# Designing a minibinder against an archaeal PadR domain protein

The target is the transcription regulator PadR N-terminal domain-containing protein from Archaea.

Target sequence: MRGMLGFLILFLLSKKSMHGQELADEIAKRKGEKPSPGTIYPALKSLRELGFISSEEKEGKTIVYTLTERGKSALRISKRRFIRTFLGVFP

Starting binder: SASKALKALAALKSKKARKRFLKNLKFFAKFVKKVRARVRKENPGLSRKEVEEKVEEALEKEMTDDEWDAFYQVMEIMMAQ

Predicted complex (target, then binder):
Amino acid sequence: MRGMLGFLILFLLSKKSMHGQELADEIAKRKGEKPSPGTIYPALKSLRELGFISSEEKEGKTIVYTLTERGKSALRISKRRFIRTFLGVFP
Amino acid sequence: SASKALKALAALKSKKARKRFLKNLKFFAKFVKKVRARVRKENPGLSRKEVEEKVEEALEKEMTDDEWDAFYQVMEIMMAQ
């Protein structure tokens, strides 16, 4: 579905808060290549505008992203949707 | 449904990618089958809908992070079709 990158970002942030570089590295491990800034930052902006993640500037002007309560709920809904789709394949 | 899995398999170019996809798909199909059988045995008389709801809950609870990673990748490939 649309937002597969969005799901992956929410999933990764459910493990711990991360800055953008950490997120990009974790995405690269799973997809085989690092997302460009033109791909990852619009996705982060969209998720933040939806209220699914928050951002906080830390020492040295590093931005750290954190999953919000709304984001946890969105992730749970997405996980259930993936499971239901799979169950429909193997009834 | 099986058609979706076959289309996903055909779209993969690498023999290694096909083997990994099939291995993971078989693992999760078996996992679902075992969980569903367990739920039915432990809850005789439940409707099909109630059994599936309990299966969903069990899969959410019992999958490890590594299994979620693998499951996500299977679903990404299948959903691209």

Every structure and outcome here is a computed prediction, with no affinity measurement behind it.

## Trial 1: F28M + E60D

F28M + E60D ranks worse than the starting design, which is kept. In the binder's second helix, M28 still rests on target F86, as the phenylalanine did. In its third helix, E60 formed a salt bridge with target R80, whereas the shorter D60 loses it and only grazes target I83. Binder M75 also leaves target F82. Either mutation could be responsible.

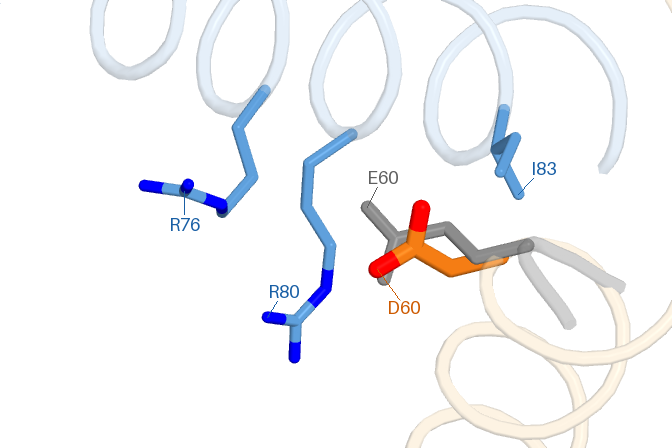
Close-up of E60D, with the old side chain in gray, the new one in orange and target R76, R80 and I83 in blue. Only one of the repeated predictions is pictured each time, with dashes for its possible hydrogen bonds; the text counts only contacts that most of the models share.

## Trial 2: F28Y + R36M

This pair also scores below the starting design and is dropped. Binder Y28 stays against target F86, and position 36 is marginal to the interface as either arginine or methionine. Farther away, binder M63 leaves target I83, and binder D69 loses target F11 and its salt bridge with K15. The local contacts do not explain these distant losses.

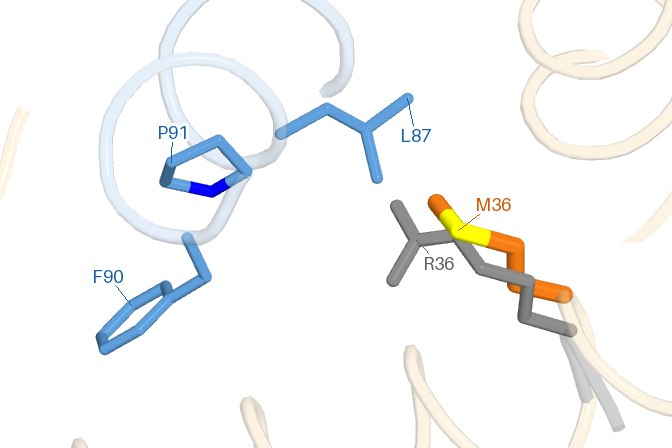
R36M beside target L87, F90 and P91.

## Trial 3: E52R + E60F

E52R + E60F is predicted to bind better and becomes the best design so far. Both mutations lie in the binder's third helix. R52 settles against target L87, which E52 only brushed. F60 gives up the salt bridge but lies against target R76, K79 and R80, while binder E57 takes over the pairing with R80. Arginine and lysine have long carbon stems, so this charged patch can plausibly accommodate an aromatic ring.

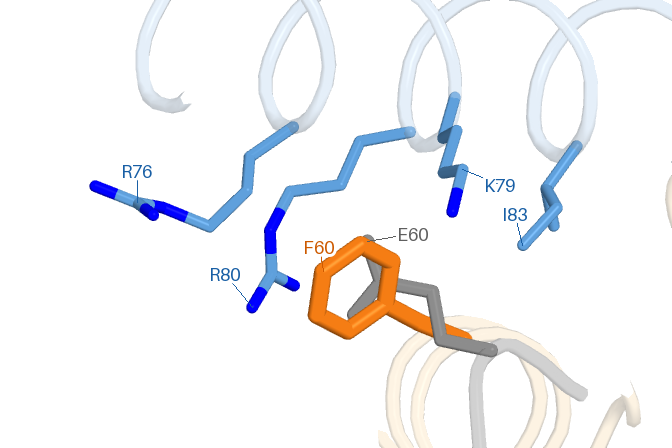
E60F with target R76, K79, R80 and I83.

## Trial 4: F28I + M78L

With F28I + M78L, the design ranks about level with the best so far, and neither mutation is kept. Binder I28 maintains the contact with target F86, and position 78, in the fourth helix, moves from target V89 to F90. Binder K4, A5 and M63 gain contacts, while V32 loses target L87. These hydrophobic swaps seem to redistribute packing without adding to it.

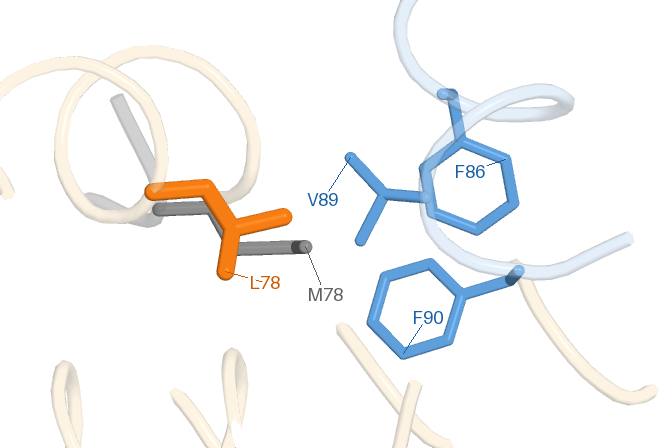
M78L near target F86, V89 and F90.

## Trial 5: E56M + M78P

E56M + M78P scores below the best design so far and is discarded. Binder M56 covers target I83, R84 and L87 as the glutamate did, but cannot form its salt bridge with R84. Binder P78 loses target V89, and Y72, in the same helix, loses its hydrogen bond to the backbone of target M4. Proline may distort that helix, though the missing charge could also matter.

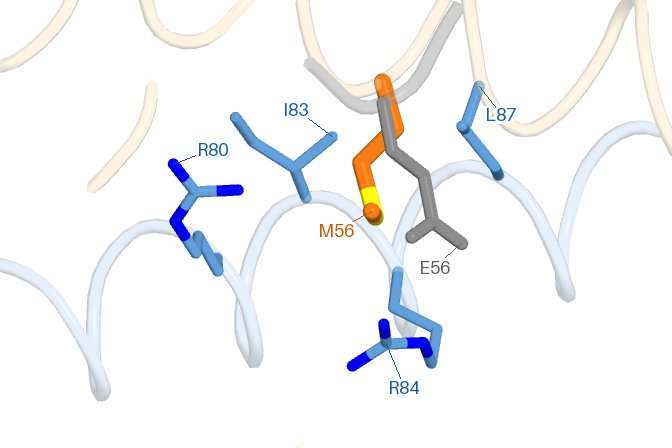
E56M among target R80, I83, R84 and L87.

## Trial 6: W68M + M78L

Predicted binding is essentially unchanged by W68M + M78L, so the best design so far stands. In the binder's fourth helix, M68 keeps the tryptophan's contacts with target F11 and K79 and exchanges I83 for F7. Binder L78 only skims target F90, while K4 and A5 gain contacts and V32 and D69 lose some. A flexible hydrophobic chain can apparently stand in for the large ring here.

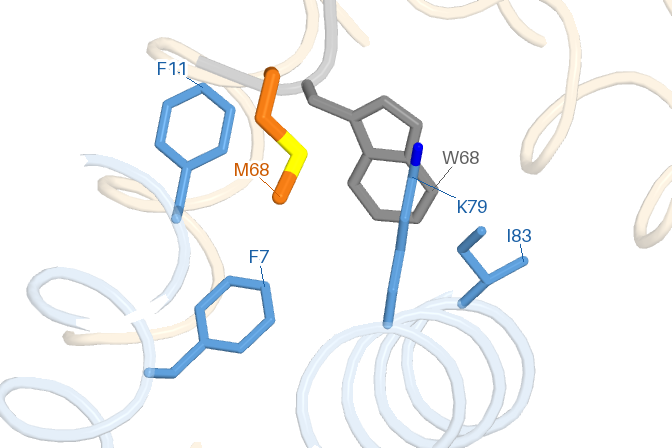
W68M with target F7, F11, K79 and I83.

## Trial 7: S1A + F60H + M79N

These three mutations rank worse than the best design so far and are set aside. At the binder's N-terminus, A1 touches target V89 but lacks the backbone hydrogen bond S1 made with it. Binder H60 keeps target R76 and K79, exchanging R80 for I83, and N79 hardly reaches target F82, where methionine packed. Making positions 60 and 79 more polar probably weakens their packing, though neither is tested alone.

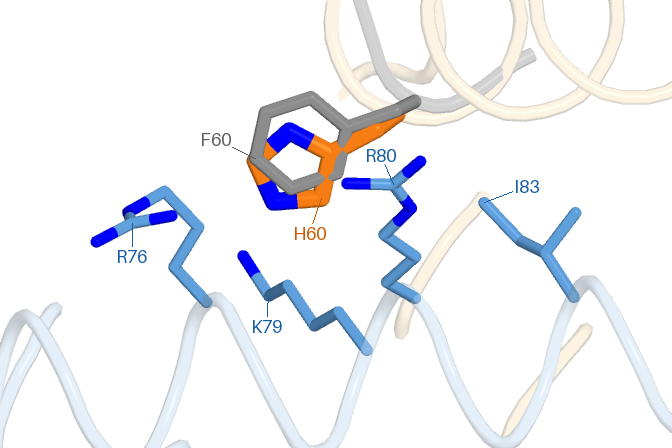
F60H against target R76, K79, R80 and I83.

## Trial 8: E56D + D65Y + M78L

E56D + D65Y + M78L scores above the best design so far and replaces it. Binder D56 stays on target I83, lets go of R84 and L87, and forms its salt bridge with R80 instead. Early in the fourth helix, Y65 lies against target F11 and K15, where aspartate only grazed F11. Binder L78 moves from target V89 to F86. The tyrosine's added surface is a plausible source of the gain, despite binder D69 losing its salt bridge with K15, but the three mutations share the credit.

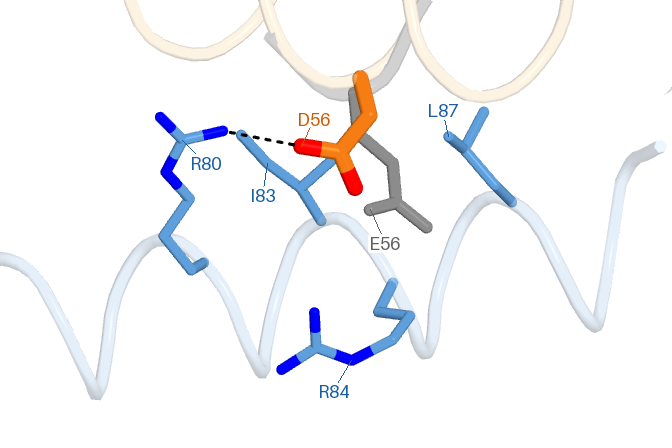
E56D with target R80, I83, R84 and L87.

## Trial 9: Y65A + M79W

Y65A + M79W is predicted to bind worse than the new best design and is not kept. Binder A65 is too short to cover target F11 and K15 as the tyrosine did. The bulky W79 leaves target F82 for T85 and V89, and its binder neighbor L78 comes off target F86. The tryptophan's new contacts apparently do not make up for these losses.

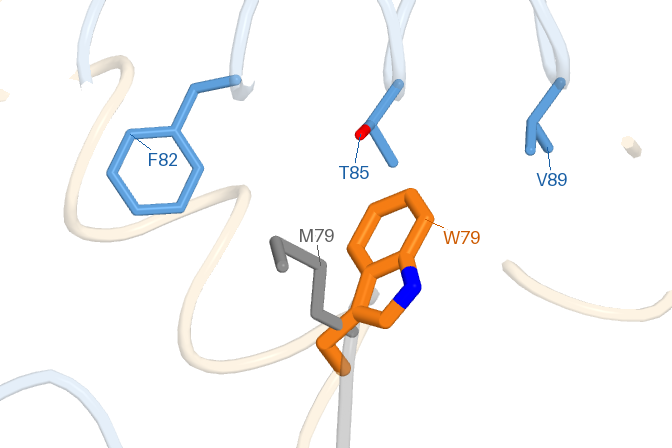
M79W near target F82, T85 and V89.

## Trial 10: F71H + M75I

This pair ranks far worse, leaving the best design so far in place. Binder F71, in the fourth helix, sat against target F82, I83 and F86, but H71 makes no lasting contact. One turn along, binder I75 keeps target F82 and gains F7, but loses T85 and F86. Binder V32 and L59 also slip off target L87. A polar ring and a shorter, branched chain are probably poor partners for this hydrophobic surface.

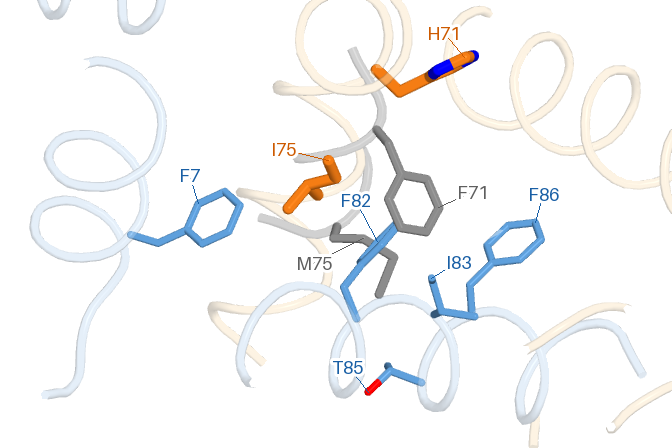
M75I and F71H with target F7, F82, I83, T85 and F86.

## Trial 11: F28R + F71Y

F28R + F71Y scores far below the best design so far and is dropped. The variant cannot be placed reliably on the target, so its contacts are unknown. Both original binder phenylalanines touched target F86, and F71 also met F82 and I83. Burying a charge or a hydroxyl among these hydrophobic side chains would be expected to carry a cost.

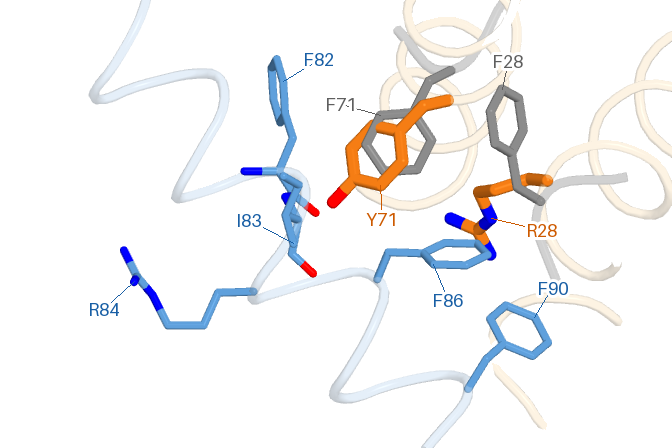
F71Y and F28R, with the variant laid onto the earlier design's pose, beside target F82, I83, R84, F86 and F90.

## Trial 12: Y65N + W68M

The design carrying Y65N + W68M ranks worse than the best so far and goes no further. Binder N65 only brushes target F11 and K15, while M68 again trades target I83 for F7. Binder V32 and L78 lose target L87 and F86, respectively. W68M was tolerated in trial 6, which points toward the loss of the tyrosine, although the surrounding sequence differs.

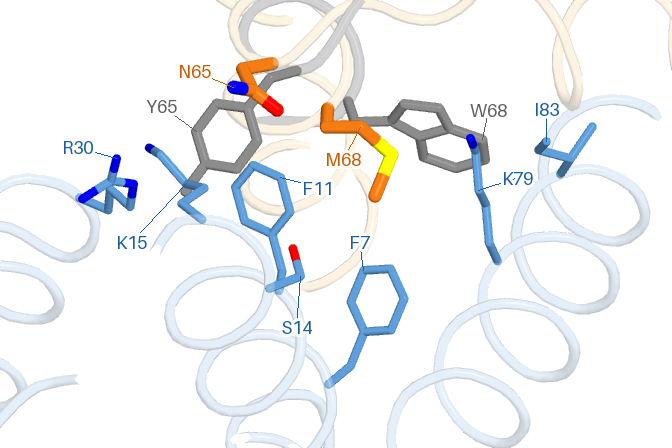
W68M and Y65N with target F7, F11, S14, K15, R30, K79 and I83.

## Trial 13: A29L + V32T

A29L + V32T ranks better and takes over as the best design so far. In the binder's second helix, A29 scarcely reached target F86, whereas L29 nestles against both F86 and F90. Binder T32 keeps only a light touch on target F86 and L87, where valine packed, and L78 leaves F86. Leucine filling space beside the two rings is the likelier benefit, but it is not tested separately.

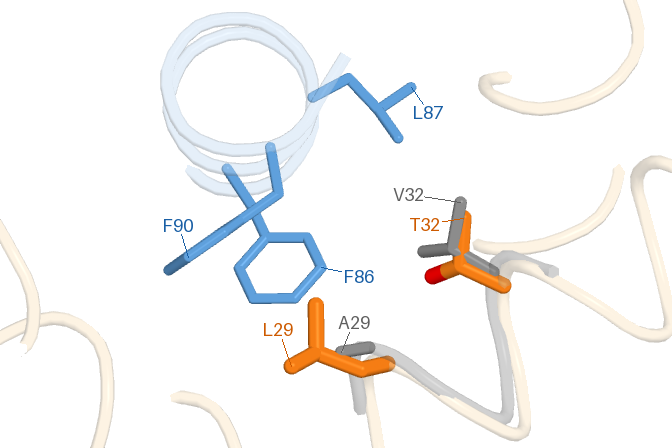
V32T and A29L beside target F86, L87 and F90.

## Trial 14: D56K + Y65L

D56K + Y65L is predicted to bind far worse than this new best design and is discarded. Binder K56 keeps target I83 and reaches R84, bringing a positive charge up to an arginine. Binder L65 loses target K15 and only skims F11, and V55 leaves target L87. Charge repulsion and the missing ring may both contribute, even though binder D69 regains its salt bridge with target K15.

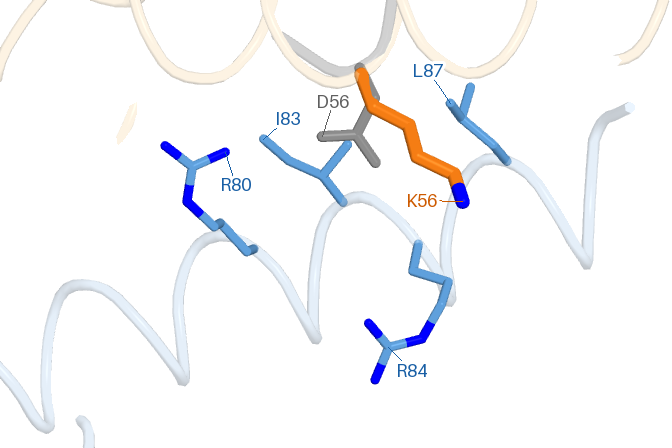
D56K among target R80, I83, R84 and L87.

## Trial 15: F28R + D69N

This combination scores far below the best design so far and is not carried forward. No dependable binding arrangement emerges. Previously, binder F28 rested on target F86, and binder D69 touched target F11 and formed a salt bridge with R30, which neutral asparagine cannot do. F28R is shared with trial 11, casting suspicion on a charge at this hydrophobic site.

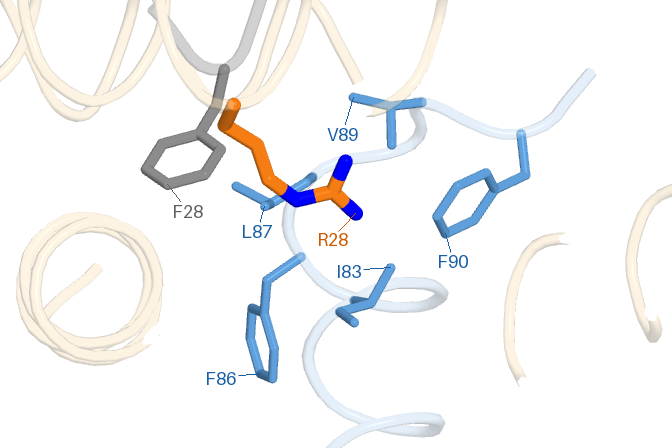
F28R with target I83, F86, L87, V89 and F90.

## Trial 16: F28L + D69E

F28L + D69E ranks far worse, and the best design so far is retained. Binder L28 still meets target F86, but its neighbors L25 and L29 come away from that ring. Binder E69 preserves the salt bridge with target R30 and loses F11. Since isoleucine was tolerated at 28 in trial 4, an absolute need for a ring is unlikely. The contacts do not fully explain so large a drop.

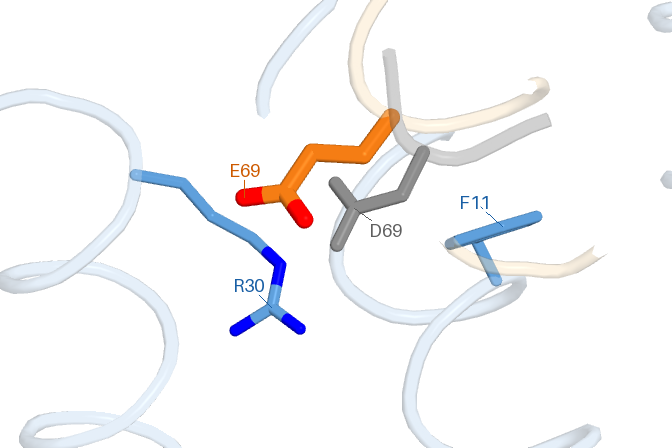
D69E beside target F11 and R30.

## Trial 17: F71M + Y72I

With F71M + Y72I, the design is predicted to bind far worse than the best so far, and both are dropped. Binder M71 holds target F86 but loses F82 and I83. Binder Y72 lay against target M4, F7 and L8 and hydrogen-bonded to the M4 backbone. I72 has no hydroxyl for that bond and meets target F7, F11 and F82 instead. Binder L25 and L29 also leave target F86. Hydrophobicity alone seems insufficient to replace this pair of rings.

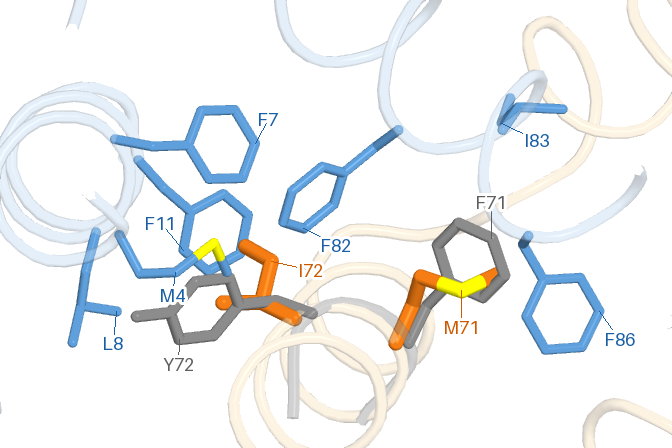
Y72I and F71M with target M4, F7, L8, F11, F82, I83 and F86.

## Trial 18: D56G + F71Y + L78K

D56G + F71Y + L78K scores far below the best design so far and is set aside. The binder shifts on the target. Its Y71 still meets target F82, I83 and F86, adding hydrogen bonds to the F82 and I83 backbone. Binder G56 only grazes I83 and L87, and K78 moves from target F90 to V89. Binder L59, M63 and M75 each lose a hydrophobic partner, which the new hydrogen bonds apparently cannot offset.

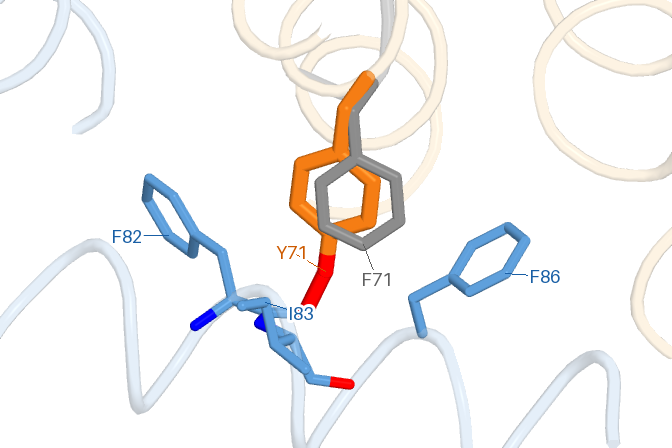
F71Y against target F82, I83 and F86.

## The final design

The best design overall comes from trial 13 and carries A29L + V32T + E52R + E56D + E60F + D65Y + M78L. It ranks far better than the start, and its interface is predicted with confidence.

Final binder: SASKALKALAALKSKKARKRFLKNLKFFLKFTKKVRARVRKENPGLSRKEVREKVDEALFKEMTYDEWDAFYQVMEILMAQ

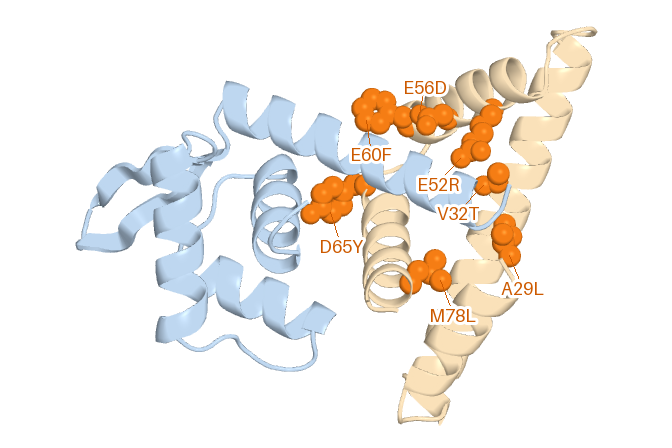
The final complex, with the target in pale blue, the binder in pale orange and side chains that differ from the start as orange spheres.

## What the target wants from a binder

The predictions favor close hydrophobic packing on target F82, I83, F86, L87 and F90. Binder F71 and M75 lie at the center, and every variant replacing F71 ranks far worse. Binder L25, F28 and L29 gather around target F86, with leucine or methionine at 78 and methionine at 79 nearby. Binder R52, V55 and L59 cover target L87.

On the adjoining surface, the favored designs place Y72 against target M4, F7 and L8, where it also makes a backbone hydrogen bond. Position 68 accepts tryptophan or methionine against target F11. Aromatic rings suit the basic rim, with binder F60 along target R76, K79 and R80, and Y65 over target F11 and K15. Acidic side chains are favored there too: binder D69 pairs with target R30, binder E76 pairs with target K31, and binder D56 sits near target R80 and R84.

The predictions argue against arginine at binder position 28, polar rings at 71, losing the acid at 56, losing the tyrosine at 65 or 72, and proline or lysine at 78. Because every trial combines mutations, these preferences for individual positions remain inferences.